Mutating a nanobody against an HPr phosphocarrier

The target was an HPr family phosphocarrier from Succinatimonas hippei.

Target sequence: MIEFSFRISDGKCIHTRPAGELAKLLSAFSSDVTIEHKNQVADGKNLMSLMSLNLRGGDVIKIQIHGTDEIKVQHQCEYFLLNNF

Starting nanobody, numbered sequentially along the chain: QVQLQESGGGLVQPGGSLRLSCAASGRTFSTYAMGWFRQAPGKGREFVASIDHDGSLTDYTDSVKGRFTISRDNAKNTMYLQMNNLKPEDTATYYCARLLFFYRNSGNVLPDHWGQGTQVTVSS

Predicted structure:
């Protein structure tokens, strides 16, 4: 299992488009992905679940990845977060 | 935009102690993970220690475990590195850095901003 935290950039407006793109990206992999903010846990592969976190600039999220392709998912997730959040 | 300023470096004998400080500008310090790195002459910067945004998790490179302690005071926008039992191989310029990610058991971090550095020299 892989676990890390990421801080969302100041001034980012979290829209359904980047959340939907993240869910689509993660759905291509077999590993389970959870994203947590302030004890609320979301399924990283589910747009509506991700939107329920109400993420804003400055929020710190915890990402957990578990599965056979977890290292590949980690790299894709890190790249997506850096470029979109 | 963010300013990071290290202080507390100096010349110390082997076995001695120093406490480094890193003062950060702005109001967002408490949301960032932070780290200490060091660079000896002729070498690249190496990871020393990191601390998550609220101070609950820390990580250290193997060569400093048990001797160095990273901490932070979010009310003062300051991170610290307590260095005990210093050795000549600890001689380096020490840099504080602001981090976008925090990883457990990994020196594989991506700083987004660096301080100017403070010199630590361990010599008799």
């Amino acid at each position: 299992m892989i676990e890390f935290s990421f801080r969302i950039s100041d001034g980012k407006c979290i829209h359904t488009r980047p959340a939907g793109e993240l869910a689509k990206l993660l759905s291509a992999f077999s590993s389970d992905v959870t994203i947590e903010h302030k004890n609320q846990v979301a399924d990283g592969k589910n747009l509506m679940s991700l939107m329920s976190l109400n993420l804003r600039g400055g929020d710190v999220i915890k990402i957990q990845i578990h599965g056979t392709d977890e290292i590949k998912v980690q790299h894709q997730c890190e790249y997506f977060l850096l470029n979109n959040f | 935009q963010v300013q990071l300023q290290e202080s507390g470096g100096g010349l110390v004998q082997p076995g001695g102690s120093l406490r480094l400080s890193c003062a950060a500008s702005g109001r967002t310090f408490s949301t960032y993970a932070m780290g200490w790195f060091r660079q000896a002459p002729g070498k690249g910067r190496e990871f020393v220690a990191s601390i998550d945004h609220d101070g609950s998790l820390t990580d250290y490179t193997d060569s400093v475990k048990g001797r160095f302690t990273i901490s932070r005071d979010n009310a003062k926008n300051t991170m610290y590195l307590q260095m005990n039992n210093l050795k000549p191989e600890d001689t380096a310029t020490y840099y504080c850095a602001r981090l976008l990610f925090f990883y457990r058991n990994s020196g594989n971090v991506l700083p987004d901003h660096w301080g100017q550095g403070t010199q630590v020299t361990v010599s008799s």

All structures and binding outcomes described here were computed, not measured.

The first step was Y32D, in the binder's CDR1, where Tyr32 lay against the target's Arg7 and hydrogen-bonded to it. The modelled interaction got much weaker, and the variant could not be placed reliably on the target. Aspartate might seem a natural partner for arginine, but its charge apparently could not replace the reach and broad face of an aromatic ring.

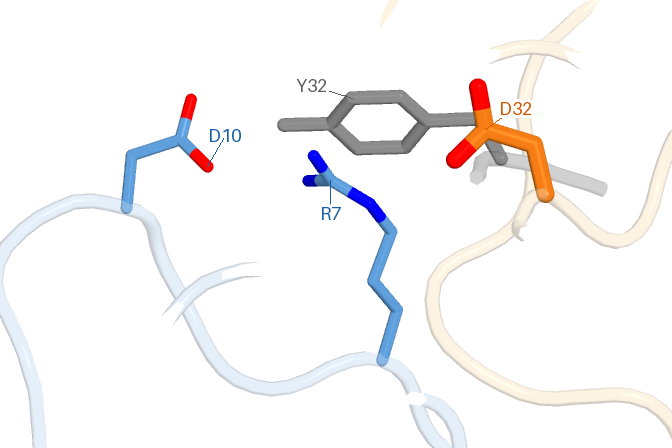
Y32D is shown near target Arg7 and Asp10, with the old side chain in gray, the new one in orange and target residues in blue. Dashes in these pictures mark polar contacts in a single prediction; the discussion ignores those that don't recur across predictions.

Step two changed CDR3 with L100I+F101R+F102L. Binder Leu100 and Phe102 made backbone-to-backbone hydrogen bonds with target Arg7 and Ser5, respectively, while Phe101 between them rested on target Phe4, Phe6, Glu78, Leu81 and Leu82. The variant was superior by the score and became the incumbent, the best design so far and the basis for further mutations. Both backbone bonds survived. Arg101 gave up the leucine contacts but still lay against Phe4, Phe6 and Glu78, forming a salt bridge with the glutamate, and binder Tyr103 gained contacts with target Ile2 and Gln74. Arginine's greasy stem and charged tip plausibly suited this mixed surface, although no single mutation could be credited.

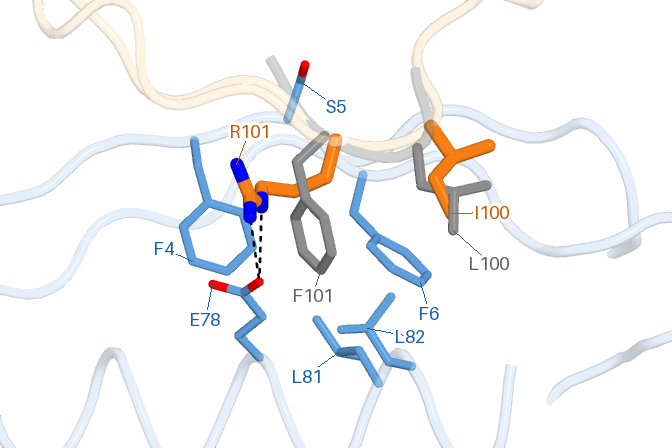
F101R and L100I are shown with target Phe4, Ser5, Phe6, Glu78, Leu81 and Leu82.

Step three, Y32S, again replaced the binder tyrosine that leaned on and hydrogen-bonded to target Arg7. It was predicted to be very harmful, and no dependable complex emerged. Serine kept a hydroxyl group but was probably too small to cover the arginine as the ring had.

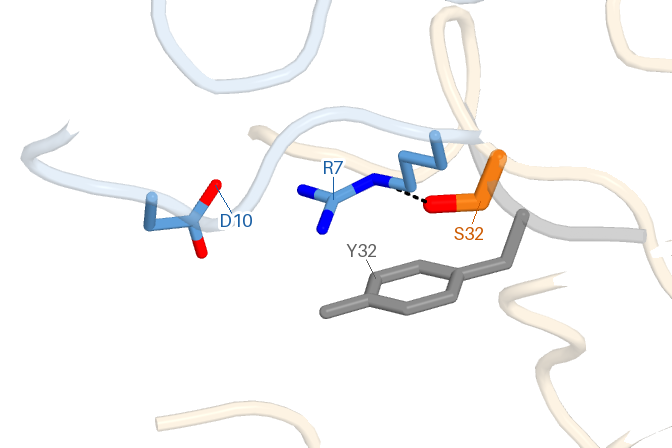
Y32S is shown beside target Arg7 and Asp10.

Next came Y103L+R104G. Binder Tyr103 touched target Ile2, Phe4, Gln74 and Glu78, hydrogen-bonding to the latter two, and binder Arg104 held target Glu3 through packing, a backbone bond and a salt bridge. The pair was far inferior by the score, and the binding geometry was left uncertain. Leucine had no hydroxyl, and glycine removed a charge while probably loosening the loop. Either loss could have been responsible.

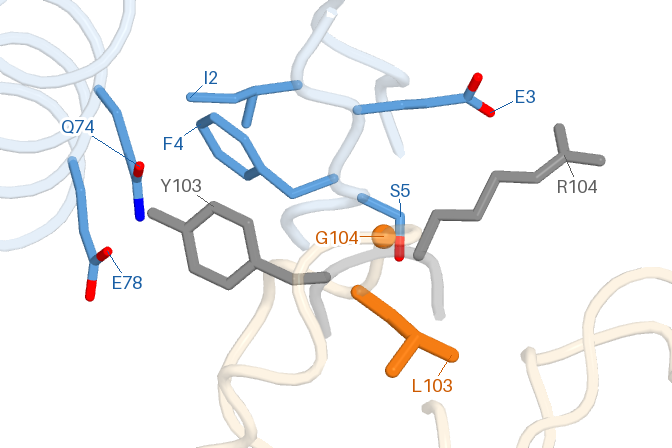
Y103L+R104G is laid onto the earlier pose, near target Ile2, Glu3, Phe4, Gln74 and Glu78.

In step five, Y32V put a branched hydrophobic residue in place of the tyrosine that contacted target Arg7. The modelled interaction became far weaker, with no trustworthy arrangement of the two proteins. Hydrophobic character alone seemed insufficient here, perhaps because valine lacked a flat surface to set against the arginine.

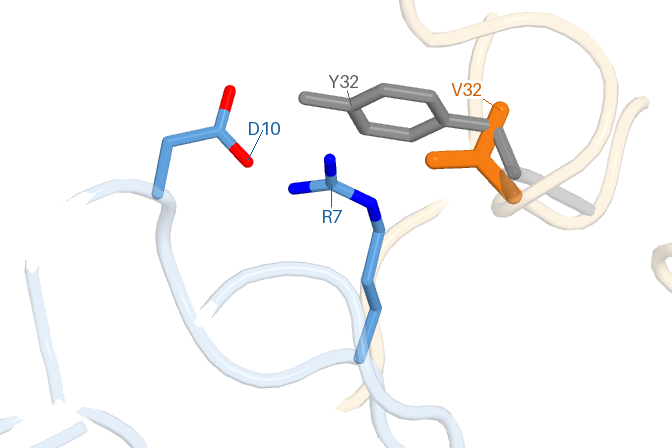
Y32V is laid onto the earlier pose, beside target Arg7 and Asp10.

Step six, Y32R+R104K, changed both the tyrosine on target Arg7 and the arginine paired with target Glu3. The combination was predicted to be strongly harmful and yielded no reliable contacts to inspect. Binder Arg32 would have brought a positive charge next to Arg7, and lysine, though still positive, offered fewer hydrogen-bonding options than arginine. The two effects could not be separated.

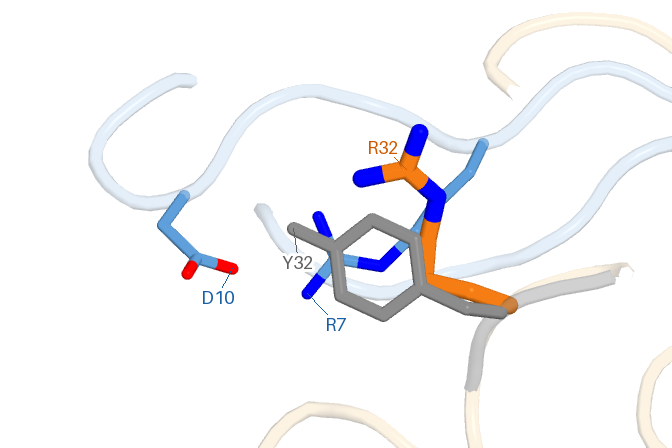
Y32R is overlaid on the earlier pose, with target Arg7 and Asp10.

Step seven was H53Y+I100L+N108M. In the binder, His53 of CDR2 rested on target Val60, Ile100 made the backbone bond to target Arg7, and Asn108 had no lasting contact. By the score this variant was far inferior, and its placement was unresolved. Leucine had already supported the backbone bond in the starting design, which cast some suspicion on the bulkier Tyr53 or on Met108, but the cause remained open.

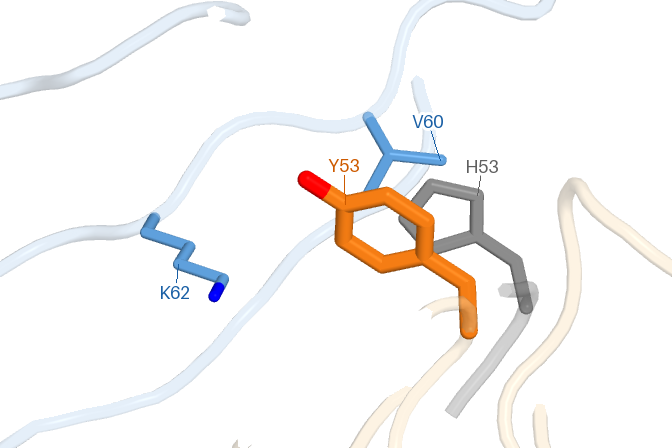
H53Y is shown with target Val60 and Lys62.

Step eight made the single mutation V109N, at a CDR3 position with no steady hold on the target. The modelled interaction got stronger, and the variant became the incumbent. Asn109 made no steady contact either, but the binder shifted. Arg101 took over the backbone bond to target Arg7 from Ile100, packed against that arginine and hydrogen-bonded to target Ser9, while ceasing to pack against Phe4 and Glu78. The mutation presumably acted indirectly, by changing the shape the loop preferred, though the contacts did not reveal how.

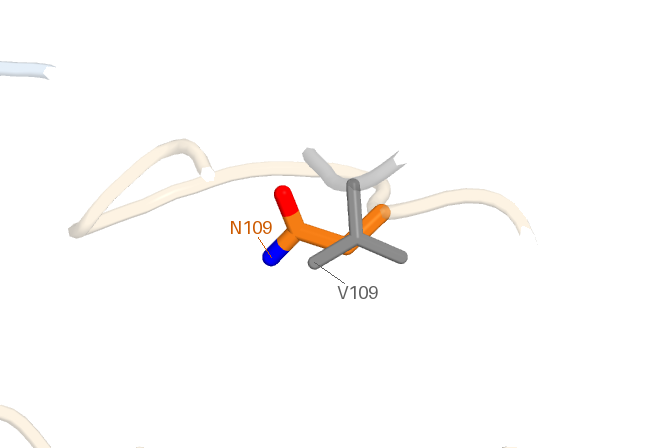
V109N is shown with no target residue close enough to be drawn.

Step nine was L57S+L110I. Neither binder leucine, the first in CDR2 and the second in CDR3, consistently touched the target in the incumbent. The pair was predicted to be helpful and was carried forward. The new side chains also lacked steady contacts, but binder Asn105 gained hydrogen bonds to target Glu3, including one between backbones. The benefit again looked indirect and could not be assigned to either mutation.

By this point CDR3 had slipped by one residue along the target's strand. Binder residues 101, 103 and 105 paired with Arg7, Ser5 and Glu3, roles earlier held by residues 100, 102 and 104.

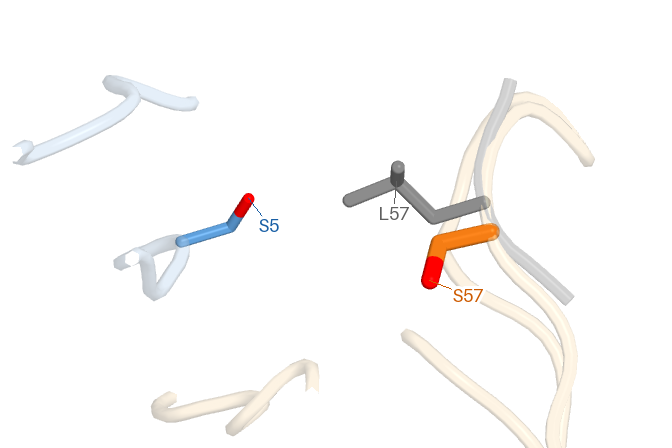
L57S is shown near target Ser5.

Step ten tried D52F+S57L+R101L. Binder Asp52 hydrogen-bonded to target Ser5, and Ser57 had no regular partner. Arg101 lay along target Phe6, Arg7 and Ser9, with hydrogen bonds to Ser9 and to the backbones of Arg7 and Phe85. The modelled interaction weakened greatly. Phe52 touched target Ser5 and Lys62, Leu57 made no steady contact, and Leu101 settled on Phe4, Phe6 and Glu78. The loop returned to its older backbone pairing, and binder Leu102 lost its packing. A hydrophobic residue at 101 may have drawn the loop back, though the loss of Asp52's bond could also have mattered.

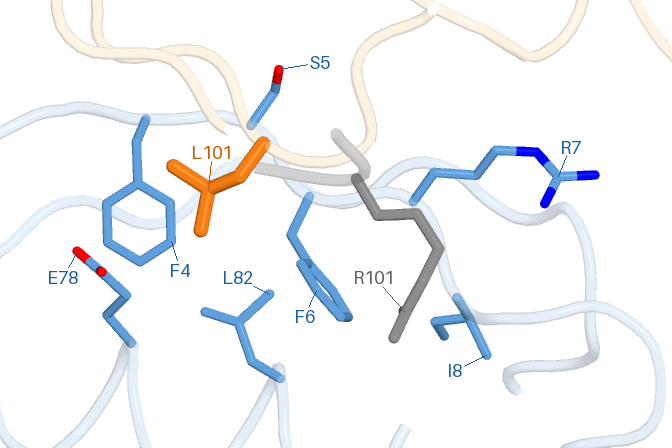
R101L is shown among target Phe4, Phe6, Arg7, Glu78 and Leu82.

Step eleven, R101F+L102F, restored two starting residues. It replaced Arg101, with its bonds around target Arg7, Ser9 and Phe85, and Leu102, which sat on target Phe4, Glu78 and Leu82. The result was far inferior to the incumbent by the score. The binder moved, Phe101 reclaimed its original patch, and Phe102 took the backbone bond to target Ser5 from Tyr103. Binder Arg104 lost a salt bridge to Glu78, and Asn105 lost its backbone bond to Glu3. Good local packing seemed to come at the expense of contacts farther along the loop.

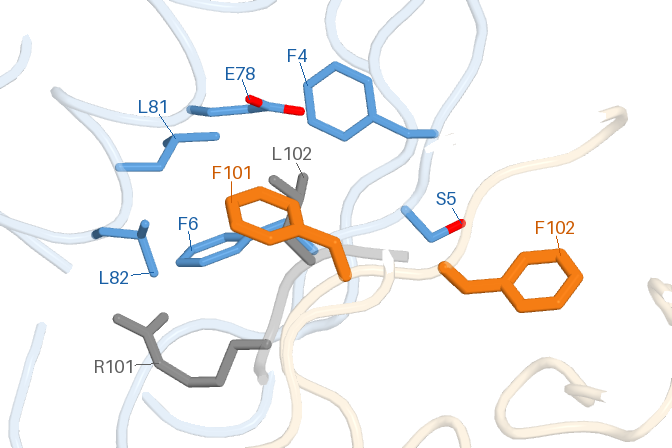
R101F+L102F is shown with the old binder laid onto the new pose, near target Phe4, Ser5, Phe6, Glu78, Leu81 and Leu82.

In step twelve, T31E+H53I+L102Y altered all three binding loops. Binder Thr31 touched and hydrogen-bonded to target Arg7, His53 met Val60, and Leu102 covered Phe4, Glu78 and Leu82. The set was predicted to be very harmful, and no convincing complex was found. Tyrosine may have been too large for the leucine's place, but the other mutations also disturbed existing contacts. As in the first step, an acid near Arg7 was no guarantee of improvement.

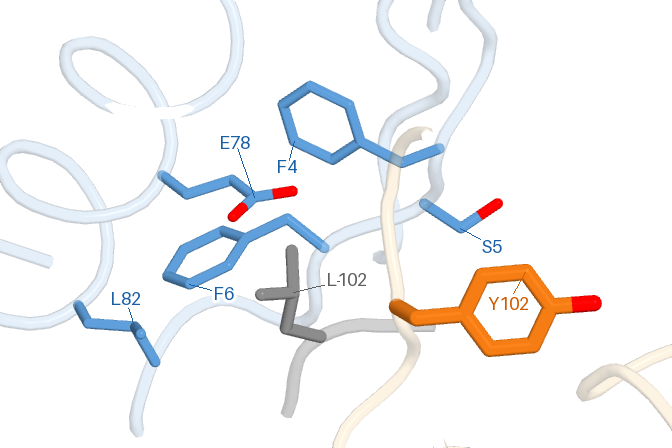
L102Y is laid onto the earlier pose, with target Phe4, Ser5, Phe6, Glu78 and Leu82.

Step thirteen made R101F alone, replacing the arginine that contacted target Phe6, Arg7, Ser9 and Phe85. The modelled interaction got much weaker. Phe101 again occupied the patch of target Phe4, Phe6, Glu78, Leu81 and Leu82, and the older backbone pairing returned. Binder Leu102 left Phe4 and Glu78, and Asp52 lost its bond to Ser5. This step isolated the importance of Arg101 in the incumbent. Its polar contacts probably held the loop in the newer alignment, whereas hydrophobic replacements competed with Leu102 for the same surface.

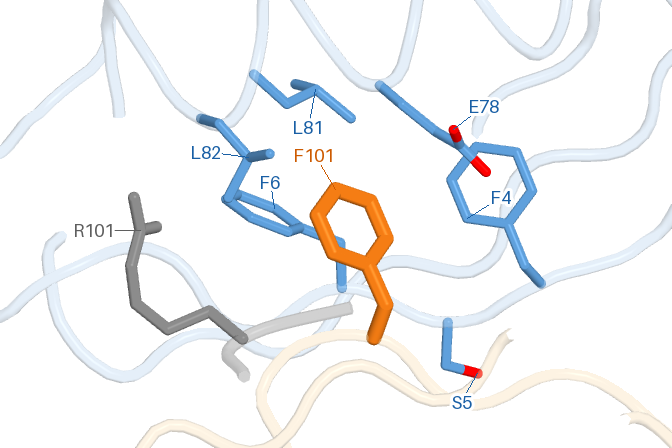
R101F is shown with the old binder laid onto the new pose, beside target Phe4, Phe6, Glu78, Leu81 and Leu82.

Step fourteen was Y103S+R104G+N105G. Binder Tyr103 paired with the backbone of target Ser5, Arg104 formed the salt bridge to Glu78, and Asn105 touched and bonded to Glu3. The score rated the variant far inferior, and its position on the target was uncertain. Backbone bonds remained possible in principle, but adjacent glycines probably made the loop too flexible, besides removing side-chain contacts to both glutamates.

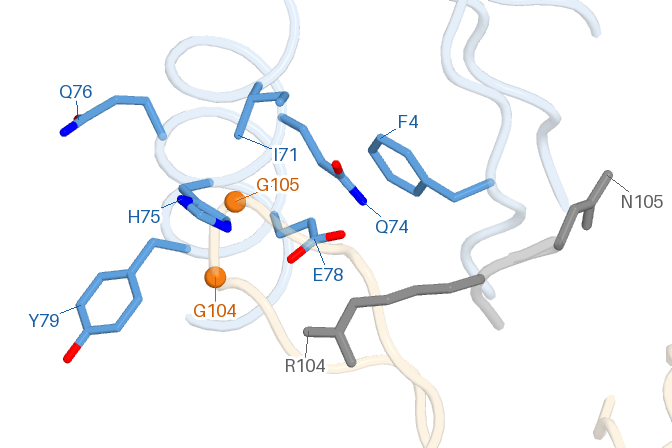
R104G and N105G are laid onto the earlier pose, near target Phe4, Gln74, His75, Glu78 and Tyr79.

Step fifteen, R101Y+R104K, exchanged the binder arginine bonded to target Arg7, Ser9 and Phe85 and the one paired with Glu78. This was predicted to be highly harmful, and no reliable structure resulted. Tyrosine likely could not reproduce Arg101's hydrogen bonds, in keeping with the other replacements there. Lysine's share was unknown, since R104K had not been tried alone.

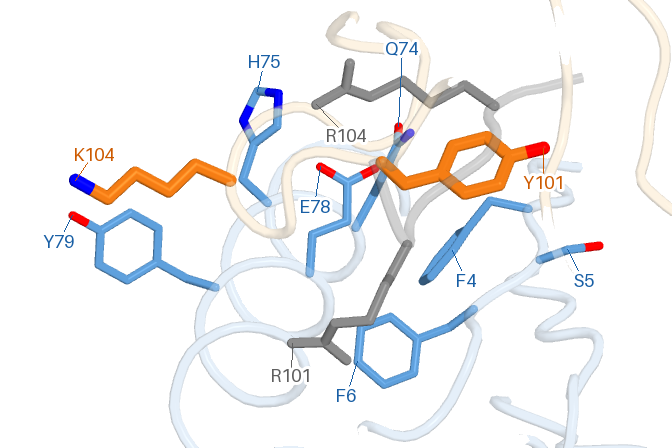
R101Y+R104K is overlaid on the earlier pose, with target Phe4, Phe6, Gln74, Glu78 and Tyr79.

Step sixteen returned to CDR1 with T28S+Y32F. Binder Thr28 only grazed target Arg7 and Asp10, while Tyr32 still lay on Arg7 and hydrogen-bonded to it. The pair was predicted to be harmless but brought no clear gain, so the incumbent stayed. Ser28 brushed Arg7, Phe32 kept the packing without the hydrogen bond, and binder Thr31 gained a contact with target Val60. Set beside the aspartate, serine and valine variants, this suggested that the ring at position 32 mattered more than its hydroxyl.

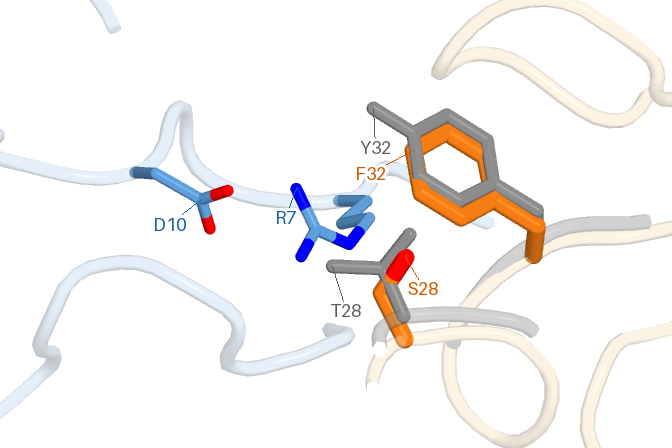
T28S+Y32F is shown with target Arg7 and Asp10.

The best design overall came from step nine and was far superior to the start by the score, with a confidently predicted interface. It carried L57S+L100I+F101R+F102L+V109N+L110I.

Final sequence: QVQLQESGGGLVQPGGSLRLSCAASGRTFSTYAMGWFRQAPGKGREFVASIDHDGSSTDYTDSVKGRFTISRDNAKNTMYLQMNNLKPEDTATYYCARLIRLYRNSGNNIPDHWGQGTQVTVSS

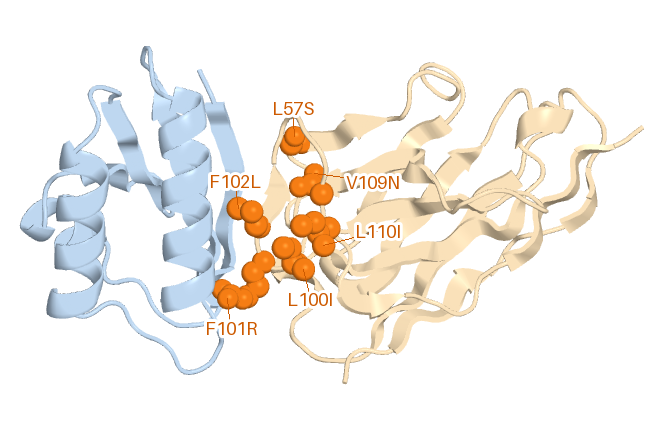
The whole final complex is shown with the target in pale blue, the binder in pale orange and the side chains that differ from the start as orange spheres.

The predictions favored a binder whose CDR3 backbone paired with target Arg7, Ser5 and Glu3 through positions 101, 103 and 105. In that arrangement, arginine at 101 reached target Ser9 and the Phe85 backbone, leucine at 102 covered Phe4, Glu78 and Leu82, arginine at 104 met Glu78, and asparagine at 105 bonded to Glu3. Outside CDR3, they favored an aromatic ring at binder position 32 against target Arg7, accompanied by Thr31 on the same arginine, Asp52 on Ser5 and His53 on Val60. Binder Asn109, and Ser57 together with Ile110, appeared to help without steady target contact. The predictions argued against small or charged residues at 32 and hydrophobic residues at 101 and, on the evidence of combined mutations only, against glycines at 104 and 105 or an aromatic ring at 102.